Side-chain changes in a minibinder against a bacterial DUF1905 protein

The binder covered a largely aromatic face of a bacterial DUF1905 domain-containing protein. Strands supplied two tryptophans, a phenylalanine and a tyrosine, a loop added another tryptophan, and charged residues lay around them. The binder, a 93-residue minibinder, laid its second helix across this surface, with its first helix, its loops and a strand making further contacts. Every structure here, like every gain, loss or neutral effect, is a computational estimate rather than a measurement.

Target sequence: MKNEGMKFEFSAKPYHYSATEGMVGWVFVSLPKEISIDIRNIFKCLEEGWGRLKVTAIIGNTQWQTAIWFDTKQDTYLLPLKAAVRKKECIELNKPLQVIVCV

Starting binder sequence: DEEEIRRIAERLMELLREEIRRNRKDHLAPTLPILLVEEYLEENGFVIEESSARYVRARHKRSGHIIEARVSKRNGRIYVSLSLNGRIVFRIN

Predicted complex (target, then binder):
């Protein structure tokens, strides 16, 4: 897989997201606000609806094709961290994680 | 075989109904069904061939059968259909 496009590198802390306490939820990182604004200004025309933008993500030794989603409540993009990626890279909640997103 | 794939689609639809019901007023409500479809199908032996905000196509690695999901929002409601090999087999309205 090739990294084609602009790279945005940042540190973020993974968090658990669930609309209802006790439910199986999702794990996300939020892209920093300044980076989110830059991406949206540059790539708004490529968003697919509900703020979805296709990206390649890189964490440690894992690179995968995925999407980021614009969260209008935070005005940031969210990146879902799939269970397989979290297991492979030993990702822990609330601990800083170095992330690269290629748009 | 196709019966196994139909059962996977049925279980996915059950999960989607619950996700939509519990998160109906969540600001991420239209996002979460796509994420659920992608992760569930990957965990059940599918490769995602195409994914967008409103559509996922996945192929079962062993059998070649195809599941498609289409998601839409109308009047604040989330609608999902699942197709098996081009035929709609389940819907949420």
């Amino acid at each position: 897989m090739k990294n084609e496009g602009m790279k945005f590198e940042f540190s973020a802390k993974p968090y658990h997201y669930s609309a209802t306490e006790g439910m199986v939820g999702w794990v996300f990182v939020s892209l920093p606000k300044e980076i989110s604004i830059d991406i949206r200004n540059i790539f708004k025309c490529l968003e697919e609806g509900w703020g979805r933008l296709k990206v390649t993500a890189i964490i440690g030794n894992t690179q995968w094709q995925t999407a980021i989603w614009f969260d209008t409540k935070q005005d940031t993009y969210l990146l879902p961290l799939k269970a397989a990626v979290r297991k492979k890279e030993c990702i822990e909640l609330n601990k800083p994680l170095q992330v690269i997103v290629c748009v | 075989d196709e019966e196994e794939i139909r059962r996977i689609a049925e279980r996915l639809m059950e999960l989607l109904r619950e996700e939509i019901r519990r998160n109906r007023k969540d600001h991420l409500a239209p996002t979460l069904p796509i994420l659920l479809v992608e992760e569930y199908l990957e965990e059940n032996g599918f490769v995602i061939e195409e994914s967008s905000a409103r559509y996922v196509r996945a192929r079962h690695k062993r059998s070649g059968h195809i599941i498609e999901a289409r998601v839409s929002k109308r009047n604040g409601r989330i609608y999902v259909s699942l197709s098996l090999n081009g035929r709609i087999v389940f819907r949420i309205n």

Round 1 made the change I34W in the binder's second helix, which was predicted to disfavor binding. The isoleucine had rested against target W69, and the tryptophan did the same. Binder L32 and E39 picked up aromatic contacts, while binder R54 lost target W50. The larger ring found no new partner and may simply have nudged its neighbors, so the starting design stayed.

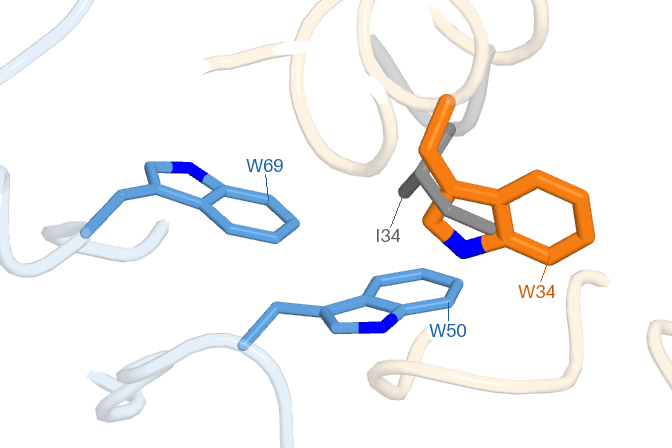
I34W with target W50 and W69, showing the old side chain in gray, the new one in orange and target residues in blue. In every panel, a dashed line is a polar contact in that particular model; the discussion ignores those that don't recur across predictions.

In round 2, T31M, a turn earlier on that helix, was expected to come out ahead of the starting design. Threonine had reached only target W69, whereas methionine reached both W69 and F28. A long, flexible, nonpolar side chain can settle between aromatic rings, which probably explains the gain. T31M was carried forward.

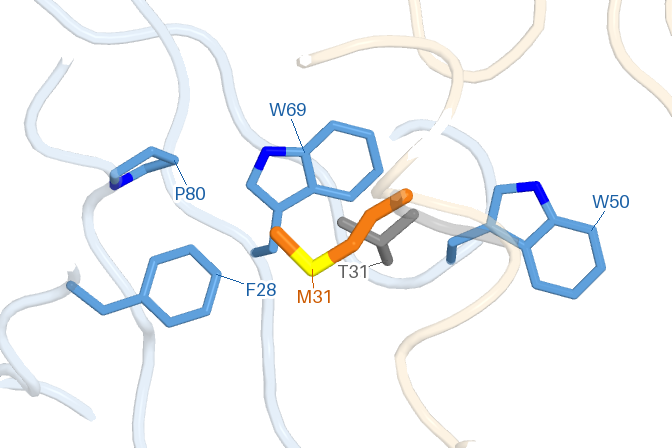
T31M with target F28, W50, W69 and P80.

Round 3 put S52P into the binder's first strand and yielded a looser predicted binder. Serine and proline alike only grazed target E48 and R52, so the contacts did not explain the loss. Proline restricts the backbone and may have strained a segment where binder S51 and A53 made backbone hydrogen bonds to the target. The serine stayed.

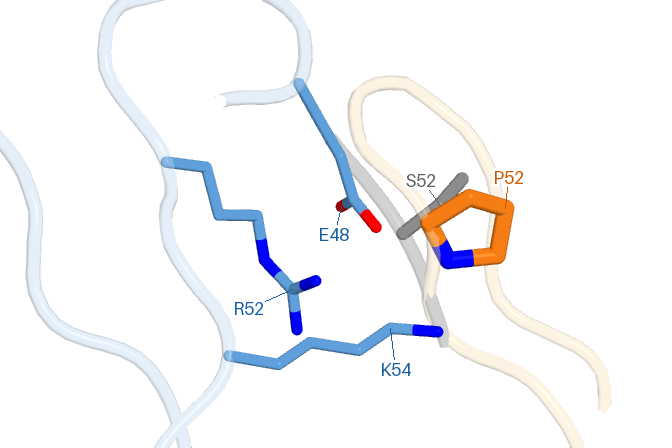
S52P with target E48, R52 and K54.

In round 4, A53L in the adjoining loop made the binder far inferior to the best design so far in computed binding. The alanine had sat against target E48, G49 and R52, with its backbone hydrogen-bonded to E48. Leucine kept target G49 but traded E48 and R52 for W50 and W69. It seems to have been too bulky to let the loop lie close, and it was dropped.

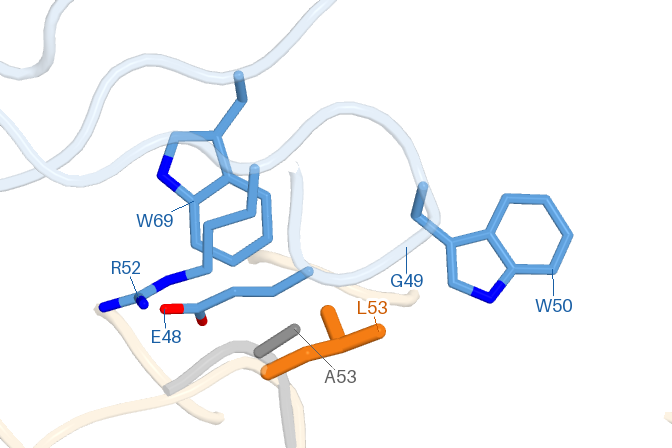
A53L with target E48, G49, W50, R52 and W69.

With E43Q in the second helix, in round 5, the modelled interaction was essentially unaffected. The glutamate had only brushed target A83, and the glutamine made no lasting contact, so this charge apparently contributed little. The change was not kept.

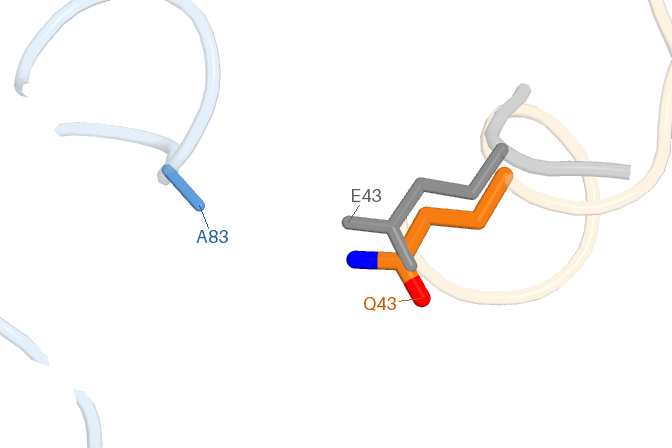
E43Q with target A83.

Round 6 applied L35F in the middle of the second helix, and it was predicted to disfavor binding strongly. The leucine had nestled against target W26, F28 and P80. Phenylalanine kept these and added W69, but binder M31 lost its contact with target F28. The rigid ring probably crowded a space that leucine and methionine had shared comfortably. Leucine stayed.

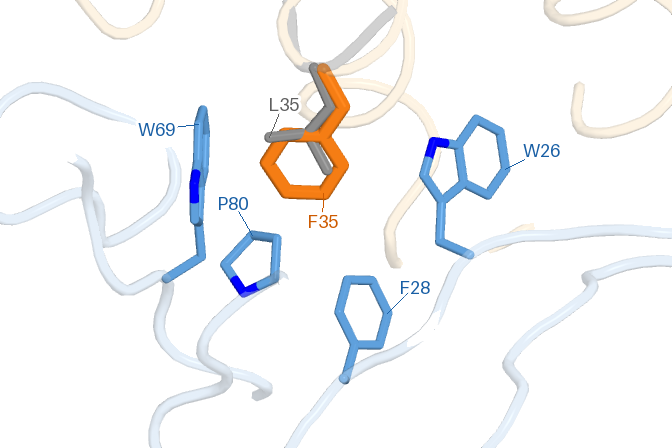
L35F with target W26, F28, W69 and P80.

In round 7, P30W at the start of that helix was expected to finish level with the best design so far. Both residues leaned on target W50 alone. The much larger side chain brought no evident advantage, and the proline was retained.

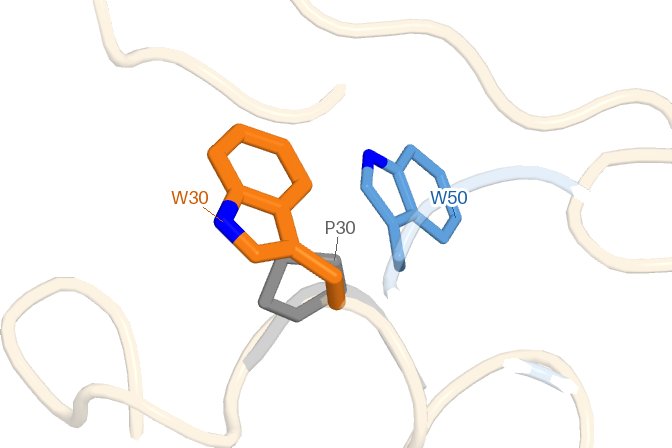
P30W with target W50.

Round 8 introduced E39L, further along the helix, and yielded a much looser predicted binder. The glutamate had lain along target K82 and hydrogen-bonded to the backbone of target A83. Leucine touched target K82 and W26, but its side chain could not form that bond. Covering a backbone polar group without giving it a partner is costly, and that likely happened here. The change was discarded.

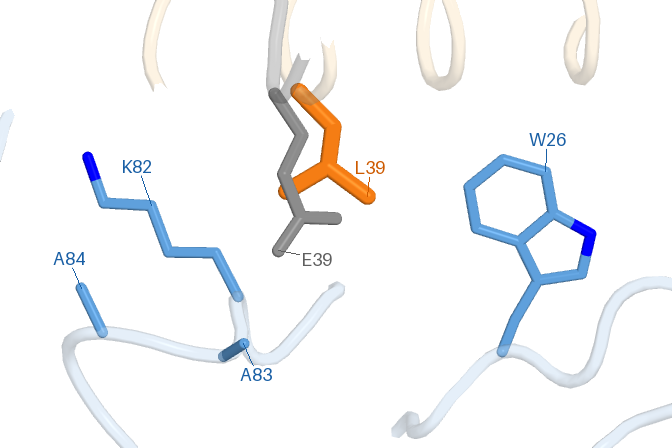
E39L with target W26, K82, A83 and A84.

In round 9, R54K in the loop after the first strand left computed binding on par with the best design so far. Arginine had only skimmed target W50, and lysine lay against it more fully with the same positive charge. That closer contact made no clear difference, so arginine remained.

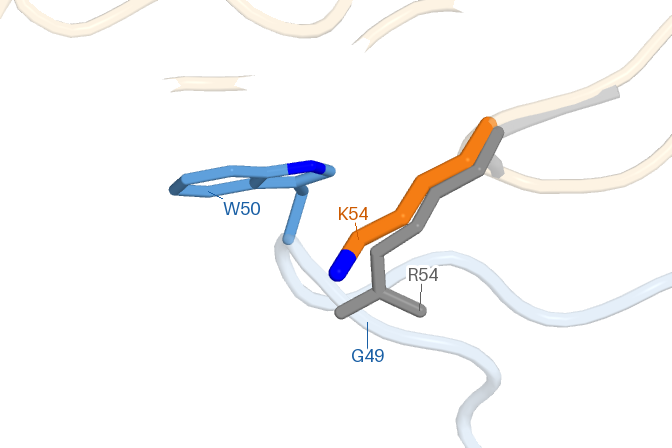
R54K with target G49 and W50.

With E19Y in the first helix, in round 10, the modelled interaction suffered. The glutamate had hydrogen-bonded to target W26, whereas the tyrosine rested on target M23. Binder N23 gained hydrogen bonds to target T20, but binder E39 lost its bond to the backbone of target A83. The new contacts were apparently worth less than those they replaced, and E19 was kept.

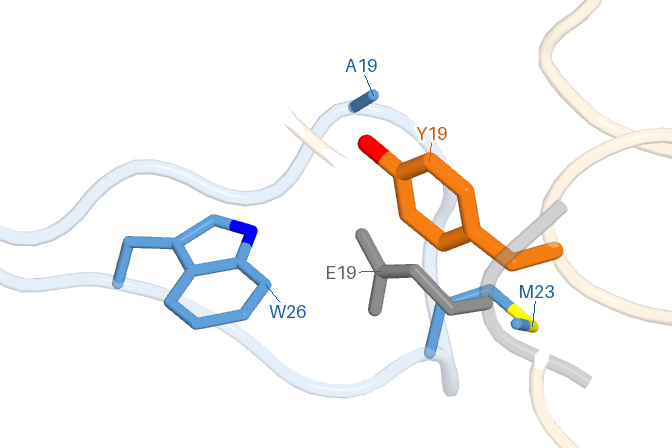
E19Y with target A19, M23 and W26.

Round 11 applied A53S, which was predicted to be neutral for binding. Serine preserved the loop's backbone hydrogen bond to target E48 and the contacts with G49 and R52. It also bonded to the backbone of target G49 and exchanged packing against E48 for W50. Set beside A53L, this suggested that small size mattered more here than polarity. Alanine stayed.

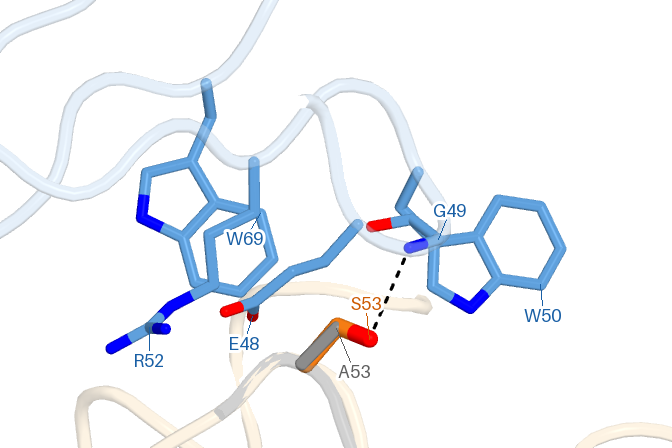
A53S with target E48, G49, W50, R52 and W69.

In round 12, L28N in the loop between the first two helices was expected to come out ahead of the best design so far. Leucine had touched target Y17, D71 and L78, and asparagine gave up that packing for a hydrogen bond to Y17. Binder M31 and L32 now both reached target Y17, and L32 also reached target F28, although binder A53 lost its backbone bond to target E48. A polar residue plausibly suited the neighborhood of a tyrosine hydroxyl and an aspartate, and let the helix settle onto the rings. L28N was carried forward with T31M.

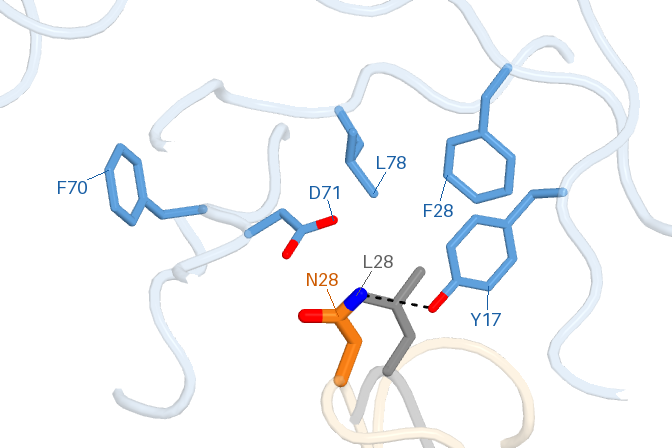
L28N with target Y17, F28, F70, D71 and L78.

Round 13 placed Y79S in the binder's fourth strand and yielded a binder predicted to be equivalent to the best design so far. Neither residue made a lasting contact with the target, and the change was not adopted.

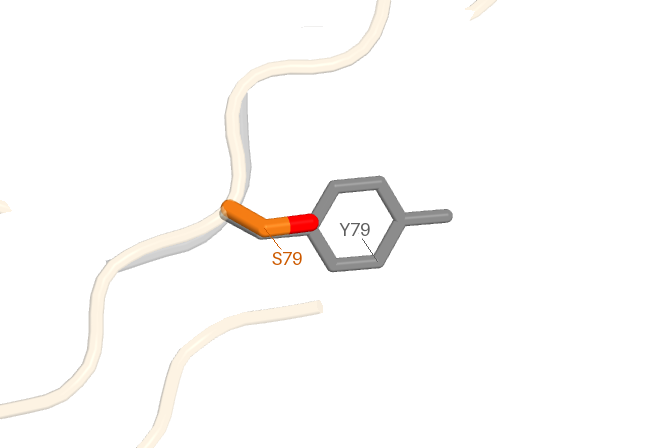
Y79S, with no target residue close enough to be drawn.

In round 14, H27D in the loop between the helices made the binder inferior in computed binding. Histidine had hydrogen-bonded to target D71 and lain against both D71 and K73. Aspartate formed a salt bridge with target K73 but lost D71, while binder D26 lost its packing against target Y17 and binder N28 its hydrogen bond to that tyrosine. Repulsion from target D71 may have displaced the loop. Histidine was retained.

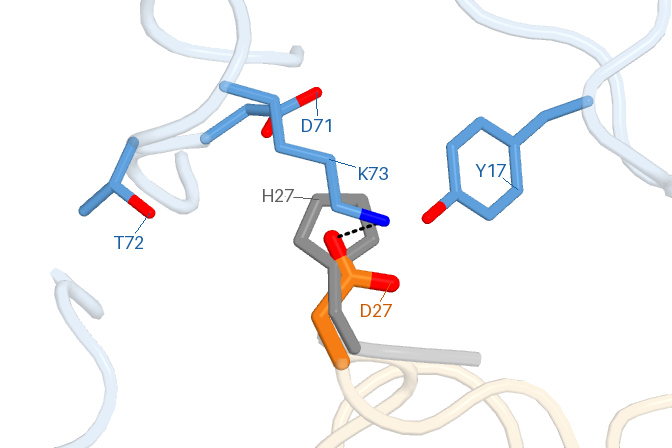
H27D with target Y17, D71, T72 and K73.

With L35V in the second helix, in round 15, the modelled interaction suffered greatly. Valine kept target P80 and touched W69, but no longer reached W26 or F28, and the binder shifted on the surface. Binder E19 lost target W26, binder R22 moved from target M23 to Y17, and the loop between the helices rearranged its contacts. Taken with L35F, this implied a site fitted to leucine's length and shape, and leucine stayed.

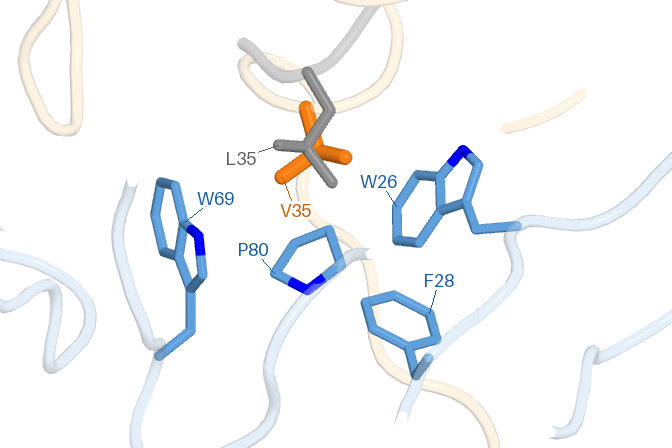
L35V with target W26, F28, W69 and P80.

Round 16 applied S51A in the first strand, which was predicted to be neutral for binding. Alanine lost the serine's side-chain hydrogen bond to target R52 and its backbone bond to target K54. The backbone bond to R52 survived, and binder A53 regained its bond to target E48, perhaps in compensation. The change was not kept.

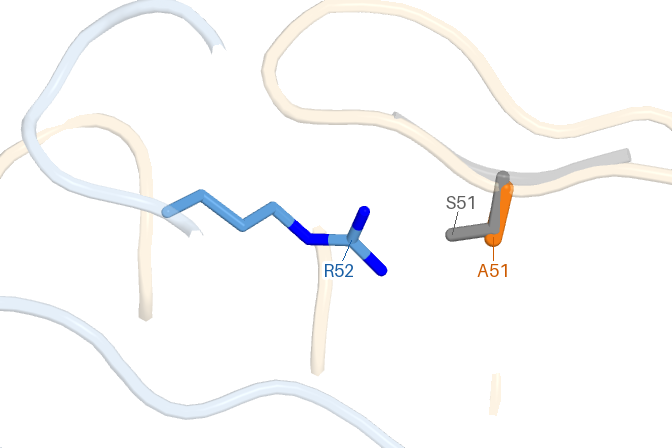
S51A with target R52.

The best design overall carried T31M and L28N. Its predicted binding was far better than that of the starting design, and its interface was modelled with confidence.

Final binder sequence: DEEEIRRIAERLMELLREEIRRNRKDHNAPMLPILLVEEYLEENGFVIEESSARYVRARHKRSGHIIEARVSKRNGRIYVSLSLNGRIVFRIN

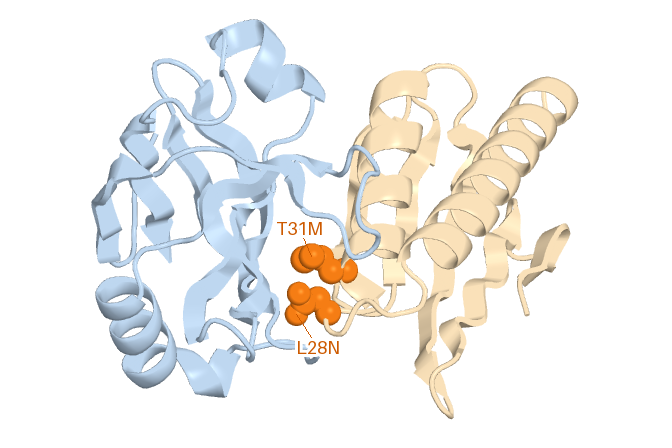
The whole final complex, with the target in pale blue, the binder in pale orange and the side chains changed by T31M and L28N as orange spheres.

The predictions favor a binder that lays a helix of well-fitted nonpolar side chains across target Y17, W26, F28 and W69. At its center they favor leucine at binder position 35 and methionine at 31, supported by L32, I34 and L36. Around that core they favor hydrogen-bonding residues: asparagine at 28 for target Y17, histidine at 27 for target D71, glutamate at 19 for target W26, and glutamate at 39 for the backbone of target A83. Binder E38 and E42 formed salt bridges with target R52 and K82, though neither was varied.

Binder position 53 is best kept small, while positions 30, 43, 51, 54 and 79 tolerated the substitutions tried. The predictions argue against tryptophan at 34, a larger or smaller residue at 35, proline at 52, an acid facing target D71, and trading the hydrogen bonds at 19 or 39 for more hydrophobic contact.